The target was an antibiotic biosynthesis monooxygenase family protein from Actinomycetes.

Target sequence: MGVDVYTVIANYRAAPGRGEDVAVALKPHIRATRDEPGCVGFTVNRSIEDPDVFALYEEYLDKAAFKSHVDSAHYQKYVIGEVRPLLRERSVSFYRTVEP

Starting nanobody, numbered sequentially along the chain: QVQLVESGGGLVQPGGSLRLSCAASGIDFSINDGGWYRQAPGKQRELVARSTDSGVAFYADSVKGRFTISRDNDKSTVYLQMNSLKPEDTAVYYCNIGNPYDTWRYDPGSWGQGTQVTVSS

Here is the predicted structure of the unmutated complex.
């Protein structure tokens, strides 16, 4: 029996040559996100073909759990403070699991 | 279209105070986070303070206890009260307003002209 999750798929494109800075900033964020009581899964993937591109696959218990994630100290510090100034593009979209 | 206008900067002695304002238009301020970044010459832009749409405030370690962020949703304005200013606070201060649920392509140029803060004896 699966739990319906609030799935977030995000894609980042860093400024040219800044992918490593993004990867470094994201590491403590990954650890902190996985420790959130509302986080079901959080995986950050770096493109094999373009080291400045990242795909994030995120699962939360519900939309409120995602809200808590974006309000967290670690999101503000690492995502807003360190990563966002390095990005040229960001997409985010939201899903429900078809077959949990 | 969103417009952000920063104001309130100036020249001040160490230990002094300034209050920065960021007036926003073209956006529903009540559902957005607001914040301040700063950039000194030759340095990367760094986050100073941020107020989430739910009212939670976050500060860089270098300014905790000295700076206070606040917002007035009726005026679509975010404020930064800066007390006990130090020479290392000298920078151009930029307002940024954002929504974690938004997709964007290209750094949107939502970094306005900024407001200069100079702390000098």
């Amino acid at each position: 029996m699966g739990v319906d999750v609030y799935t977030v798929i995000a894609n980042y494109r860093a400024a040219p040559g800044r992918g490593e800075d993004v990867a470094v900033a994201l590491k403590p964020h990954i650890r902190a996100t996985r420790d959130e009581p509302g986080c079901v899964g959080f995986t950050v993937n770096r493109s094999i073909e373009d080291p400045d591109v990242f795909a994030l696959y995120e699962e939360y218990l519900d939309k409120a759990a995602f809200k808590s994630h974006v309000d967290s100290a670690h999101y503000q510090k690492y995502v807003i403070g360190e990563v966002r100034p390095l990005l040229r593009e960001r997409s985010v979209s939201f899903y429900r699991t078809v077959e949990p | 279209q969103v417009q952000l206008v920063e104001s309130g900067g100036g020249l001040v002695q160490p230990g002094g105070s300034l209050r920065l304002s960021c007036a926003a238009s073209g956006i529903d301020f009540s559902i957005n986070d607001g914040g301040w970044y700063r950039q000194a010459p030759g340095k990367q832009r760094e986050l100073v303070a941020r107020s989430t749409d739910s009212g939670v405030a976050f500060y860089a370690d270098s300014v905790k206890g000295r700076f206070t962020i606040s917002r007035d949703n009726d005026k679509s304005t975010v404020y930064l009260q800066m007390n006990s200013l130090k020479p290392e606070d000298t920078a151009v201060y930029y307002c940024n307003i954002g929504n974690p649920y938004d997709t964007w392509r290209y750094d949107p140029g939502s970094w306005g002209q900024g407001t200069q803060v100079t702390v000098s004896s």

All structures and effects described here were computed, and none was confirmed by experiment.

As far as binding the target goes, D53Y was predicted to be detrimental. In the starting design, our reference, this CDR2 aspartate formed a salt bridge with target K67, though it also lay near the like-charged D71. The mutant could not be placed reliably, perhaps because a bulky ring suits this spot less than a short polar group.

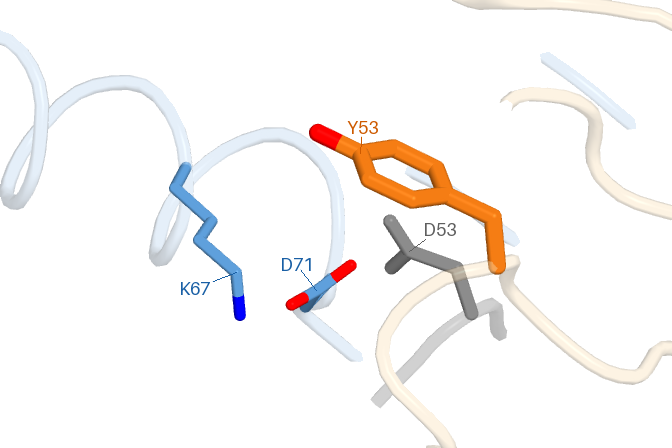
D53Y near target K67 and D71, with the old side chain gray, the new one orange and target residues blue. In every panel, a dashed line is a polar contact in that particular model; some don't hold up in repeat predictions, and the text doesn't count them.

When S54E/Y101L was modeled, the complex was destabilized. S54 in CDR2 had hydrogen-bonded to target D71, and Y101 in CDR3 had packed against K63, F66 and F94. With no dependable pose, either repulsion between acids or loss of the ring could have been responsible.

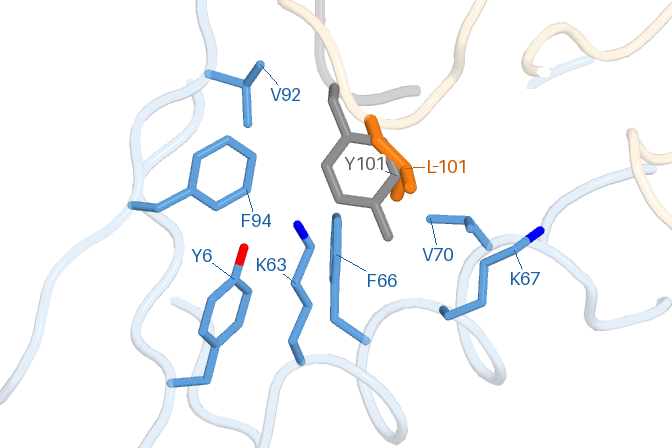
Y101L overlaid on the reference pose, near target K63, F66 and F94.

D53A/Y106S appeared detrimental to predicted binding. Alanine left position 53 nothing polar to offer target K67. Y106 in CDR3 had bonded to target R88 backbone to backbone, which serine could in principle still do, but the mutant's placement was too uncertain to tell.

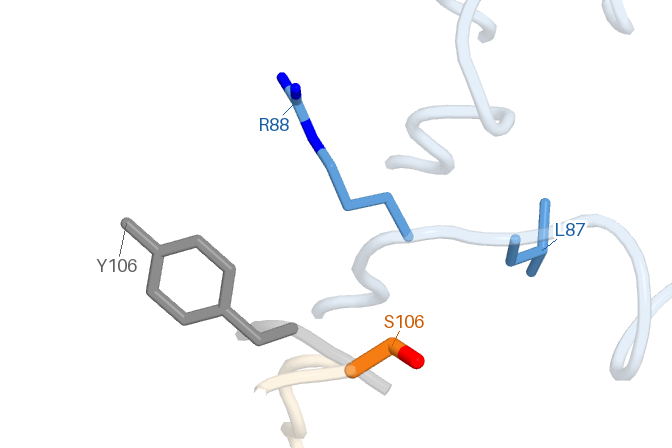
Y106S beside target L87 and R88.

With Y101W/R105K in the binder, predicted binding went down, and no clear pose emerged. R105 in CDR3 had packed against target E89 and formed a salt bridge with it. Lysine kept the charge, so I would suspect its different geometry, or tryptophan crowding the target's F66 and F94.

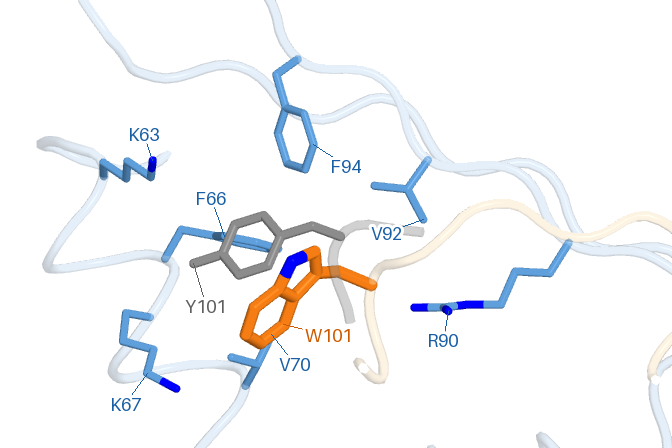
Y101W among target K63, F66 and F94.

F58T/P100W, when placed in the reference, shifted modeled binding unfavorably. F58 in CDR2 had lain across target D71, S72, A73 and Q76, while P100 in CDR3 touched V70 and bonded through its backbone to R90. Losing either the broad ring or the compact, rigid proline might explain the unsettled pose.

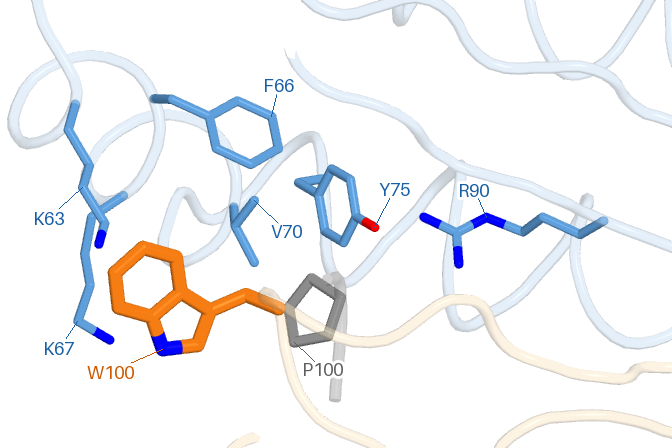
P100W near target V70 and R90.

For predicted binding, S54T/F58P was detrimental. Threonine retained a hydroxyl for target D71, but proline removed the aromatic face at 58 and could have distorted the binder's backbone. The model found no convincing arrangement in which to check either idea.

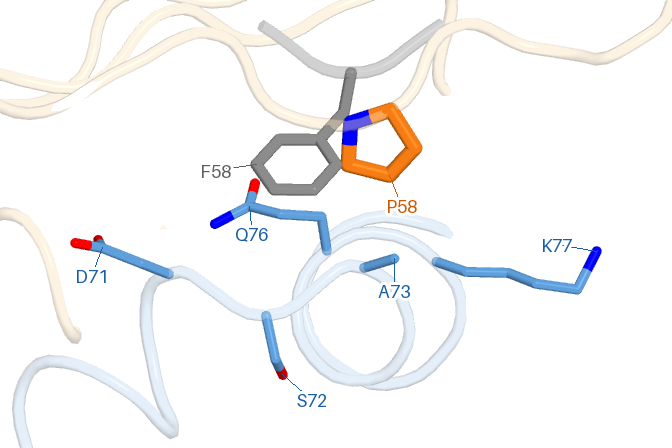
F58P overlaid on the reference pose, near target D71, A73 and Q76.

Modeling F58S destabilized the complex and left its geometry uncertain. As a lone change, it showed that position 58 mattered in its own right. Serine was presumably too small to cover the target's helical surface around A73 and Q76.

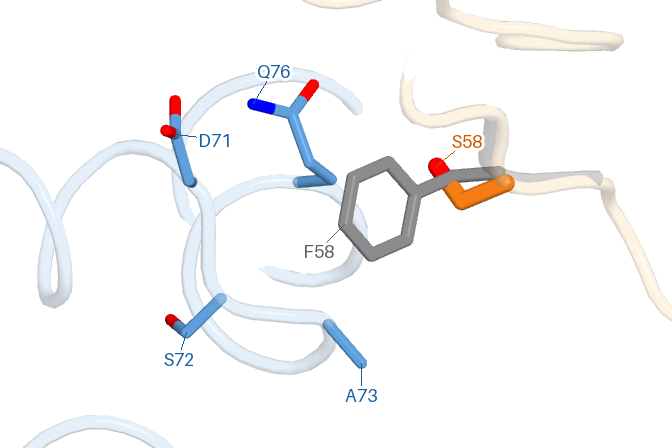
F58S overlaid on the reference pose, near target D71, S72, A73 and Q76.

R50K/Y106D looked detrimental to computed binding. R50 in CDR2 had hydrogen-bonded to target Q76 and packed against Q76 and I80, despite the nearby positive R84. Lysine lacks arginine's flat, hydrogen-bonding head, and aspartate put a charge in place of the ring at 106. Either might account for the ill-defined complex.

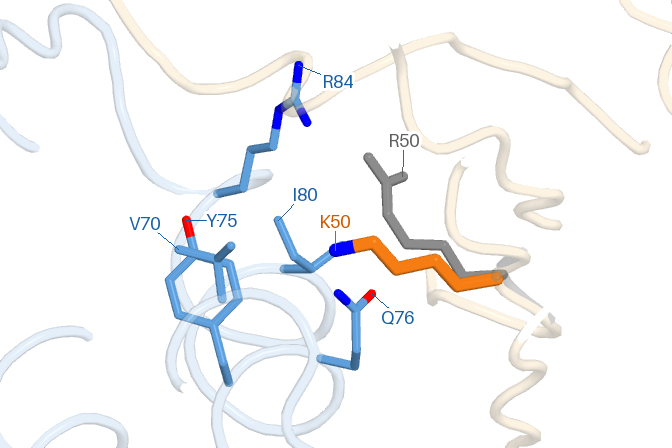
R50K overlaid on the reference pose, near target Q76, I80 and R84.

On making Y101G/Y106F, predicted binding dropped, with no trustworthy pose. Glycine removed the whole side chain that had rested on target K63, F66 and F94, and probably loosened CDR3. That seemed a likelier cause than the missing hydroxyl at 106.

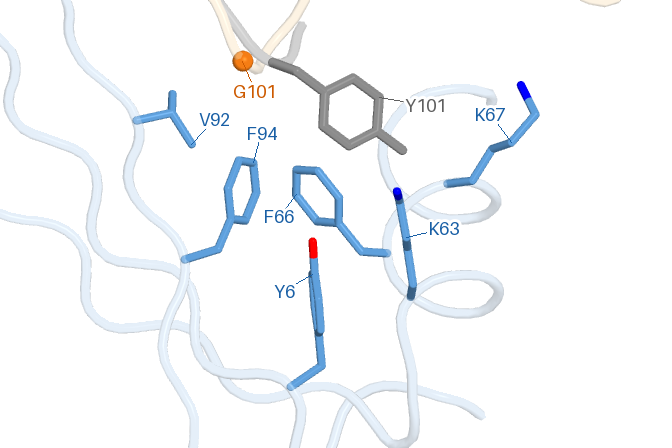
Y101G near target K63, F66 and F94.

Introduced into the reference, D53L/W104Q moved predicted binding unfavorably. W104 in CDR3 had lain along target L87 through R90, pairing with the backbone of R90. Glutamine offered much less packing surface, and leucine at 53 could not hydrogen-bond to target K67. The unresolved pose did not separate these losses.

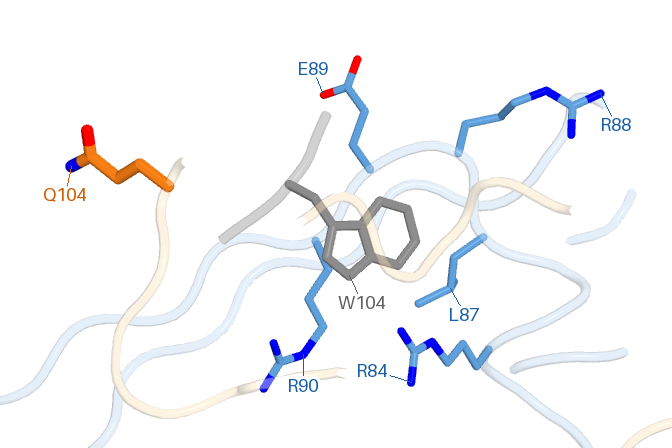
W104Q overlaid on the reference pose, along target L87 to R90.

In terms of modeled binding, D33N/S54A was detrimental. Neutralizing D33 in CDR1 should have eased its repulsion with target D71, but alanine at 54 removed the hydroxyl that bonded to that same aspartate. The mutant docked ambiguously, so any relief was apparently outweighed.

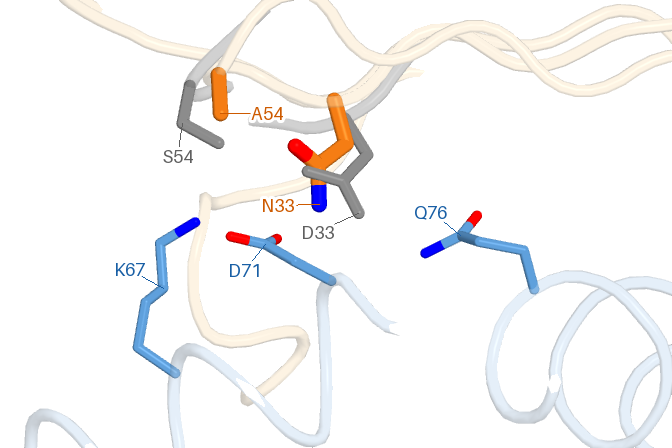
S54A and D33N near target K67, D71 and Q76.

When F58Y/Y101F was modeled, the complex was stabilized, and this mutant became the reference. Y58 kept target A73 and Q76 and reached K77, giving up D71 and S72. F101 packed against K63, F66 and F94 just as tyrosine had. The hydroxyl may have suited the polar surroundings of 58 and been unnecessary at 101, though neither change could be credited alone.

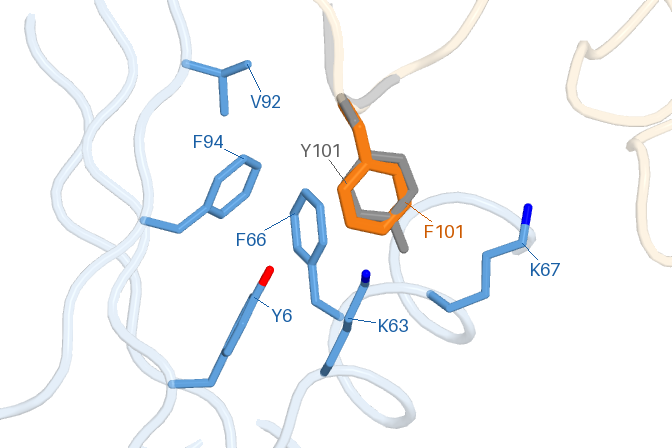
Y101F among target K63, F66 and F94.

D33E/D107N appeared strongly detrimental to predicted binding, and the pose became unreliable. In the new reference, D107 in CDR3 formed a salt bridge with target R84, which asparagine could not sustain. The longer glutamate at 33 may also have brought its charge closer to target D71.

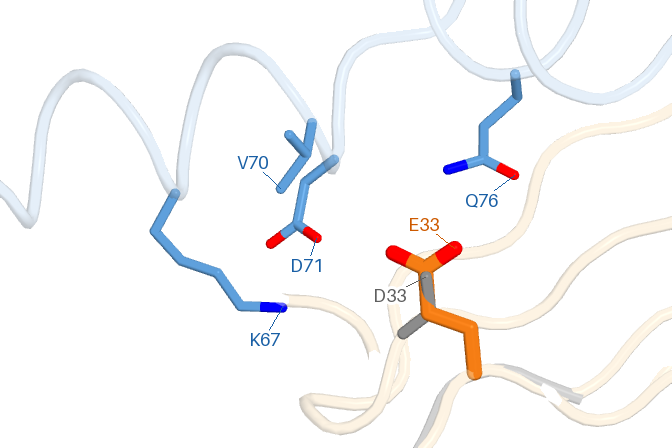
D33E overlaid on the reference pose, near target K67 and D71.

With S54D/P100T, expected binding fell sharply, leaving no well-defined complex. Aspartate set an acid against target D71 where serine had made a hydrogen bond. Threonine gave up the proline that rested on target V70 and may have held CDR3 in shape.

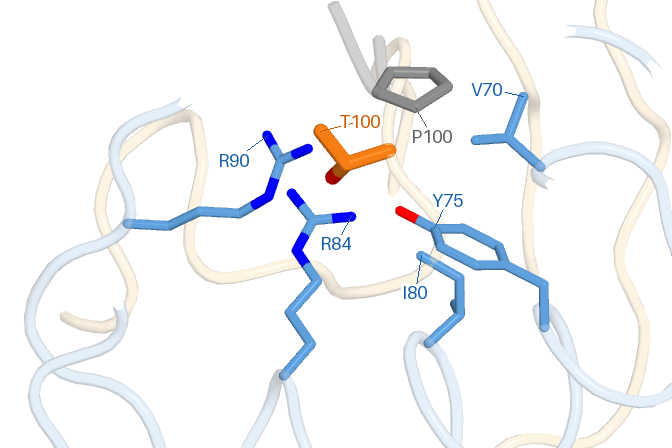
P100T overlaid on the reference pose, near target V70, Y75 and R90.

G98D, placed in the reference, shifted predicted binding favorably and was carried forward. This CDR3 glycine had made no lasting contact, whereas the aspartate packed against target R84 and formed a salt bridge with it. Here the gain belonged to one change, most plausibly through charge pairing from a previously unused position.

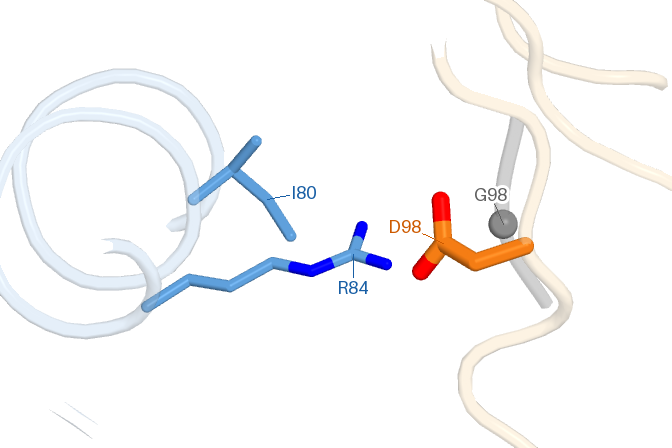
G98D beside target I80 and R84.

As for predicted binding, D102P/W104G was severely detrimental. Both CDR3 residues had bonded through their backbones to target R90, and W104 had also packed against R84, L87, E89 and R90. Proline has no backbone NH and glycine no side chain, so the lack of a credible pose probably reflected disrupted pairing along this target strand.

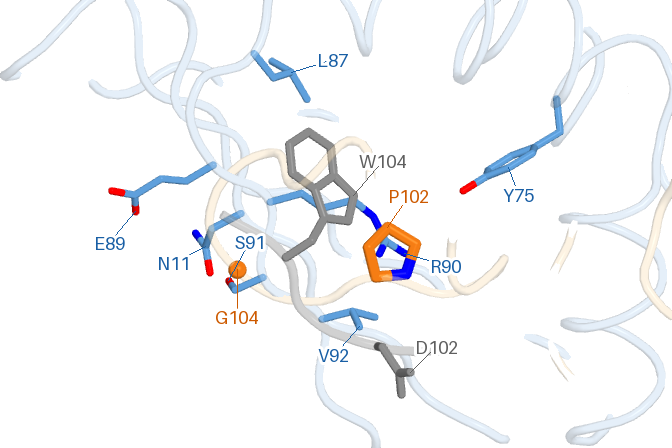
W104G and D102P overlaid on the reference pose, near target L87, E89 and R90.

Once R50G/F101Y was modeled, the complex was greatly destabilized. G50 made none of arginine's contacts with target Q76 and I80. Y101 kept K63, F66 and F94 but lost K67, and binder P100 left target Y75. New contacts from binder I97 to target R84 and from D98 to I80 did not compensate. Since the starting design had accommodated Y101, losing R50 was the likelier cause.

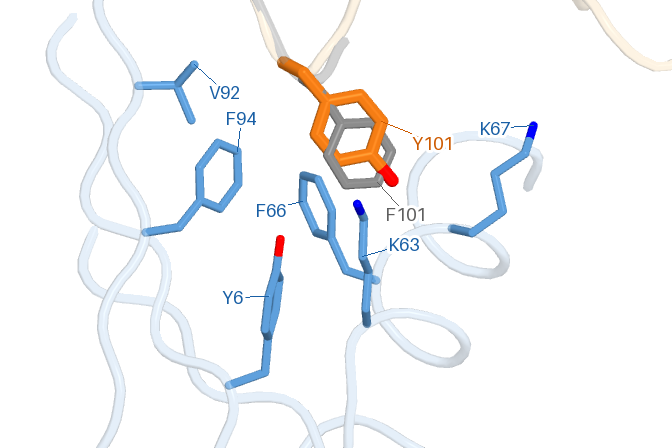
F101Y among target K63, F66, K67 and F94.

N96E/P100W looked highly detrimental to modeled binding. N96 in CDR3 had hydrogen-bonded to target R84, and P100 had packed against V70 and Y75. Glutamate might have complemented R84, but it added another acid near the binder's D98, while tryptophan may have been too large at 100. No firm pose was available to decide.

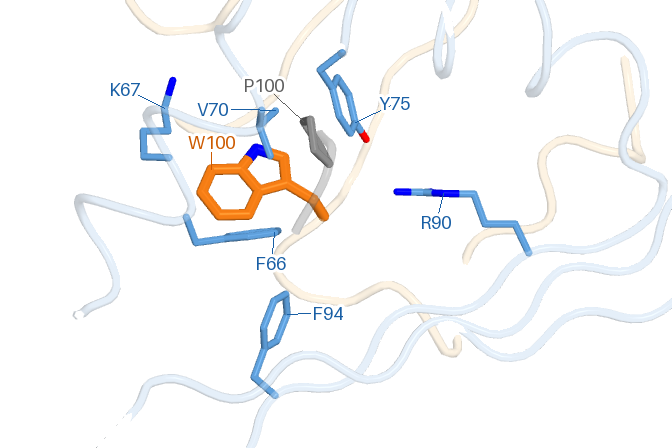
P100W near target V70, Y75 and R90.

When D53S/Y106F was made, predicted binding went up, and the mutant became the reference. S53 hydrogen-bonded to target K67, replacing the salt bridge without putting a like charge near D71. F106 kept the backbone bond to R88 and now packed against R84, L87 and R88. Binder T52 gained a hydrogen bond to target D71, N96 packed against R84, and W104 gained I80 but lost L87. P100 also lost target Y75, and T103 its bond to the V92 backbone. Reduced repulsion and better packing may both have contributed.

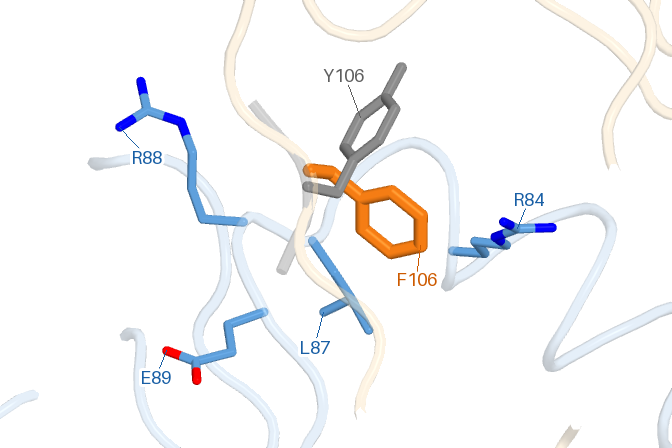
Y106F beside target R84, L87 and R88.

That mutant, carrying D53S/F58Y/G98D/Y101F/Y106F, was the best design overall, with a confidently modeled interface and far better predicted binding than the start.

Final sequence: QVQLVESGGGLVQPGGSLRLSCAASGIDFSINDGGWYRQAPGKQRELVARSTSSGVAYYADSVKGRFTISRDNDKSTVYLQMNSLKPEDTAVYYCNIDNPFDTWRFDPGSWGQGTQVTVSS

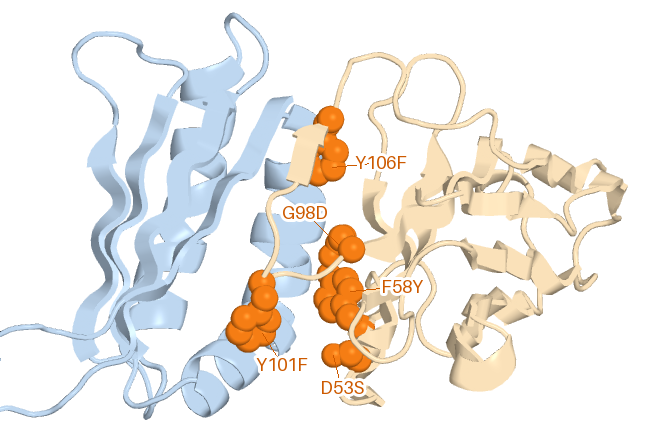
The final complex, with the target pale blue, the binder pale orange and the changed side chains as orange spheres.

The predictions favored a binder that covered the target's helical surface while running CDR3 along the strand from R88 to V92. That meant keeping the backbone bonds from binder positions 100, 102 and 104 to R90 and from 106 to R88, with a compact proline at 100 and R105 paired with target E89. Aromatic side chains carried much of the packing: tyrosine at 58 over target A73, Q76 and K77, phenylalanine at 101 against K63, F66, K67 and F94, and W104 and F106 around R84. Framework Y37 and L47, never varied, met target I80.

Among polar residues, the predictions favored aspartate at 98 for target R84, arginine at 50 for Q76 and I80, and small neutral hydroxyl groups at 52, 53 and 54 for K67 and D71, with binder D33 supplying a salt bridge to K67 in the final model. They argued against adding acids near target D71, putting nonpolar or bulky residues at 53, enlarging 100, and stripping the rings from 58, 101 or 104. Most of these preferences came from paired changes, so the firmest were those isolated at 58 and 98 and the one against tyrosine at 53.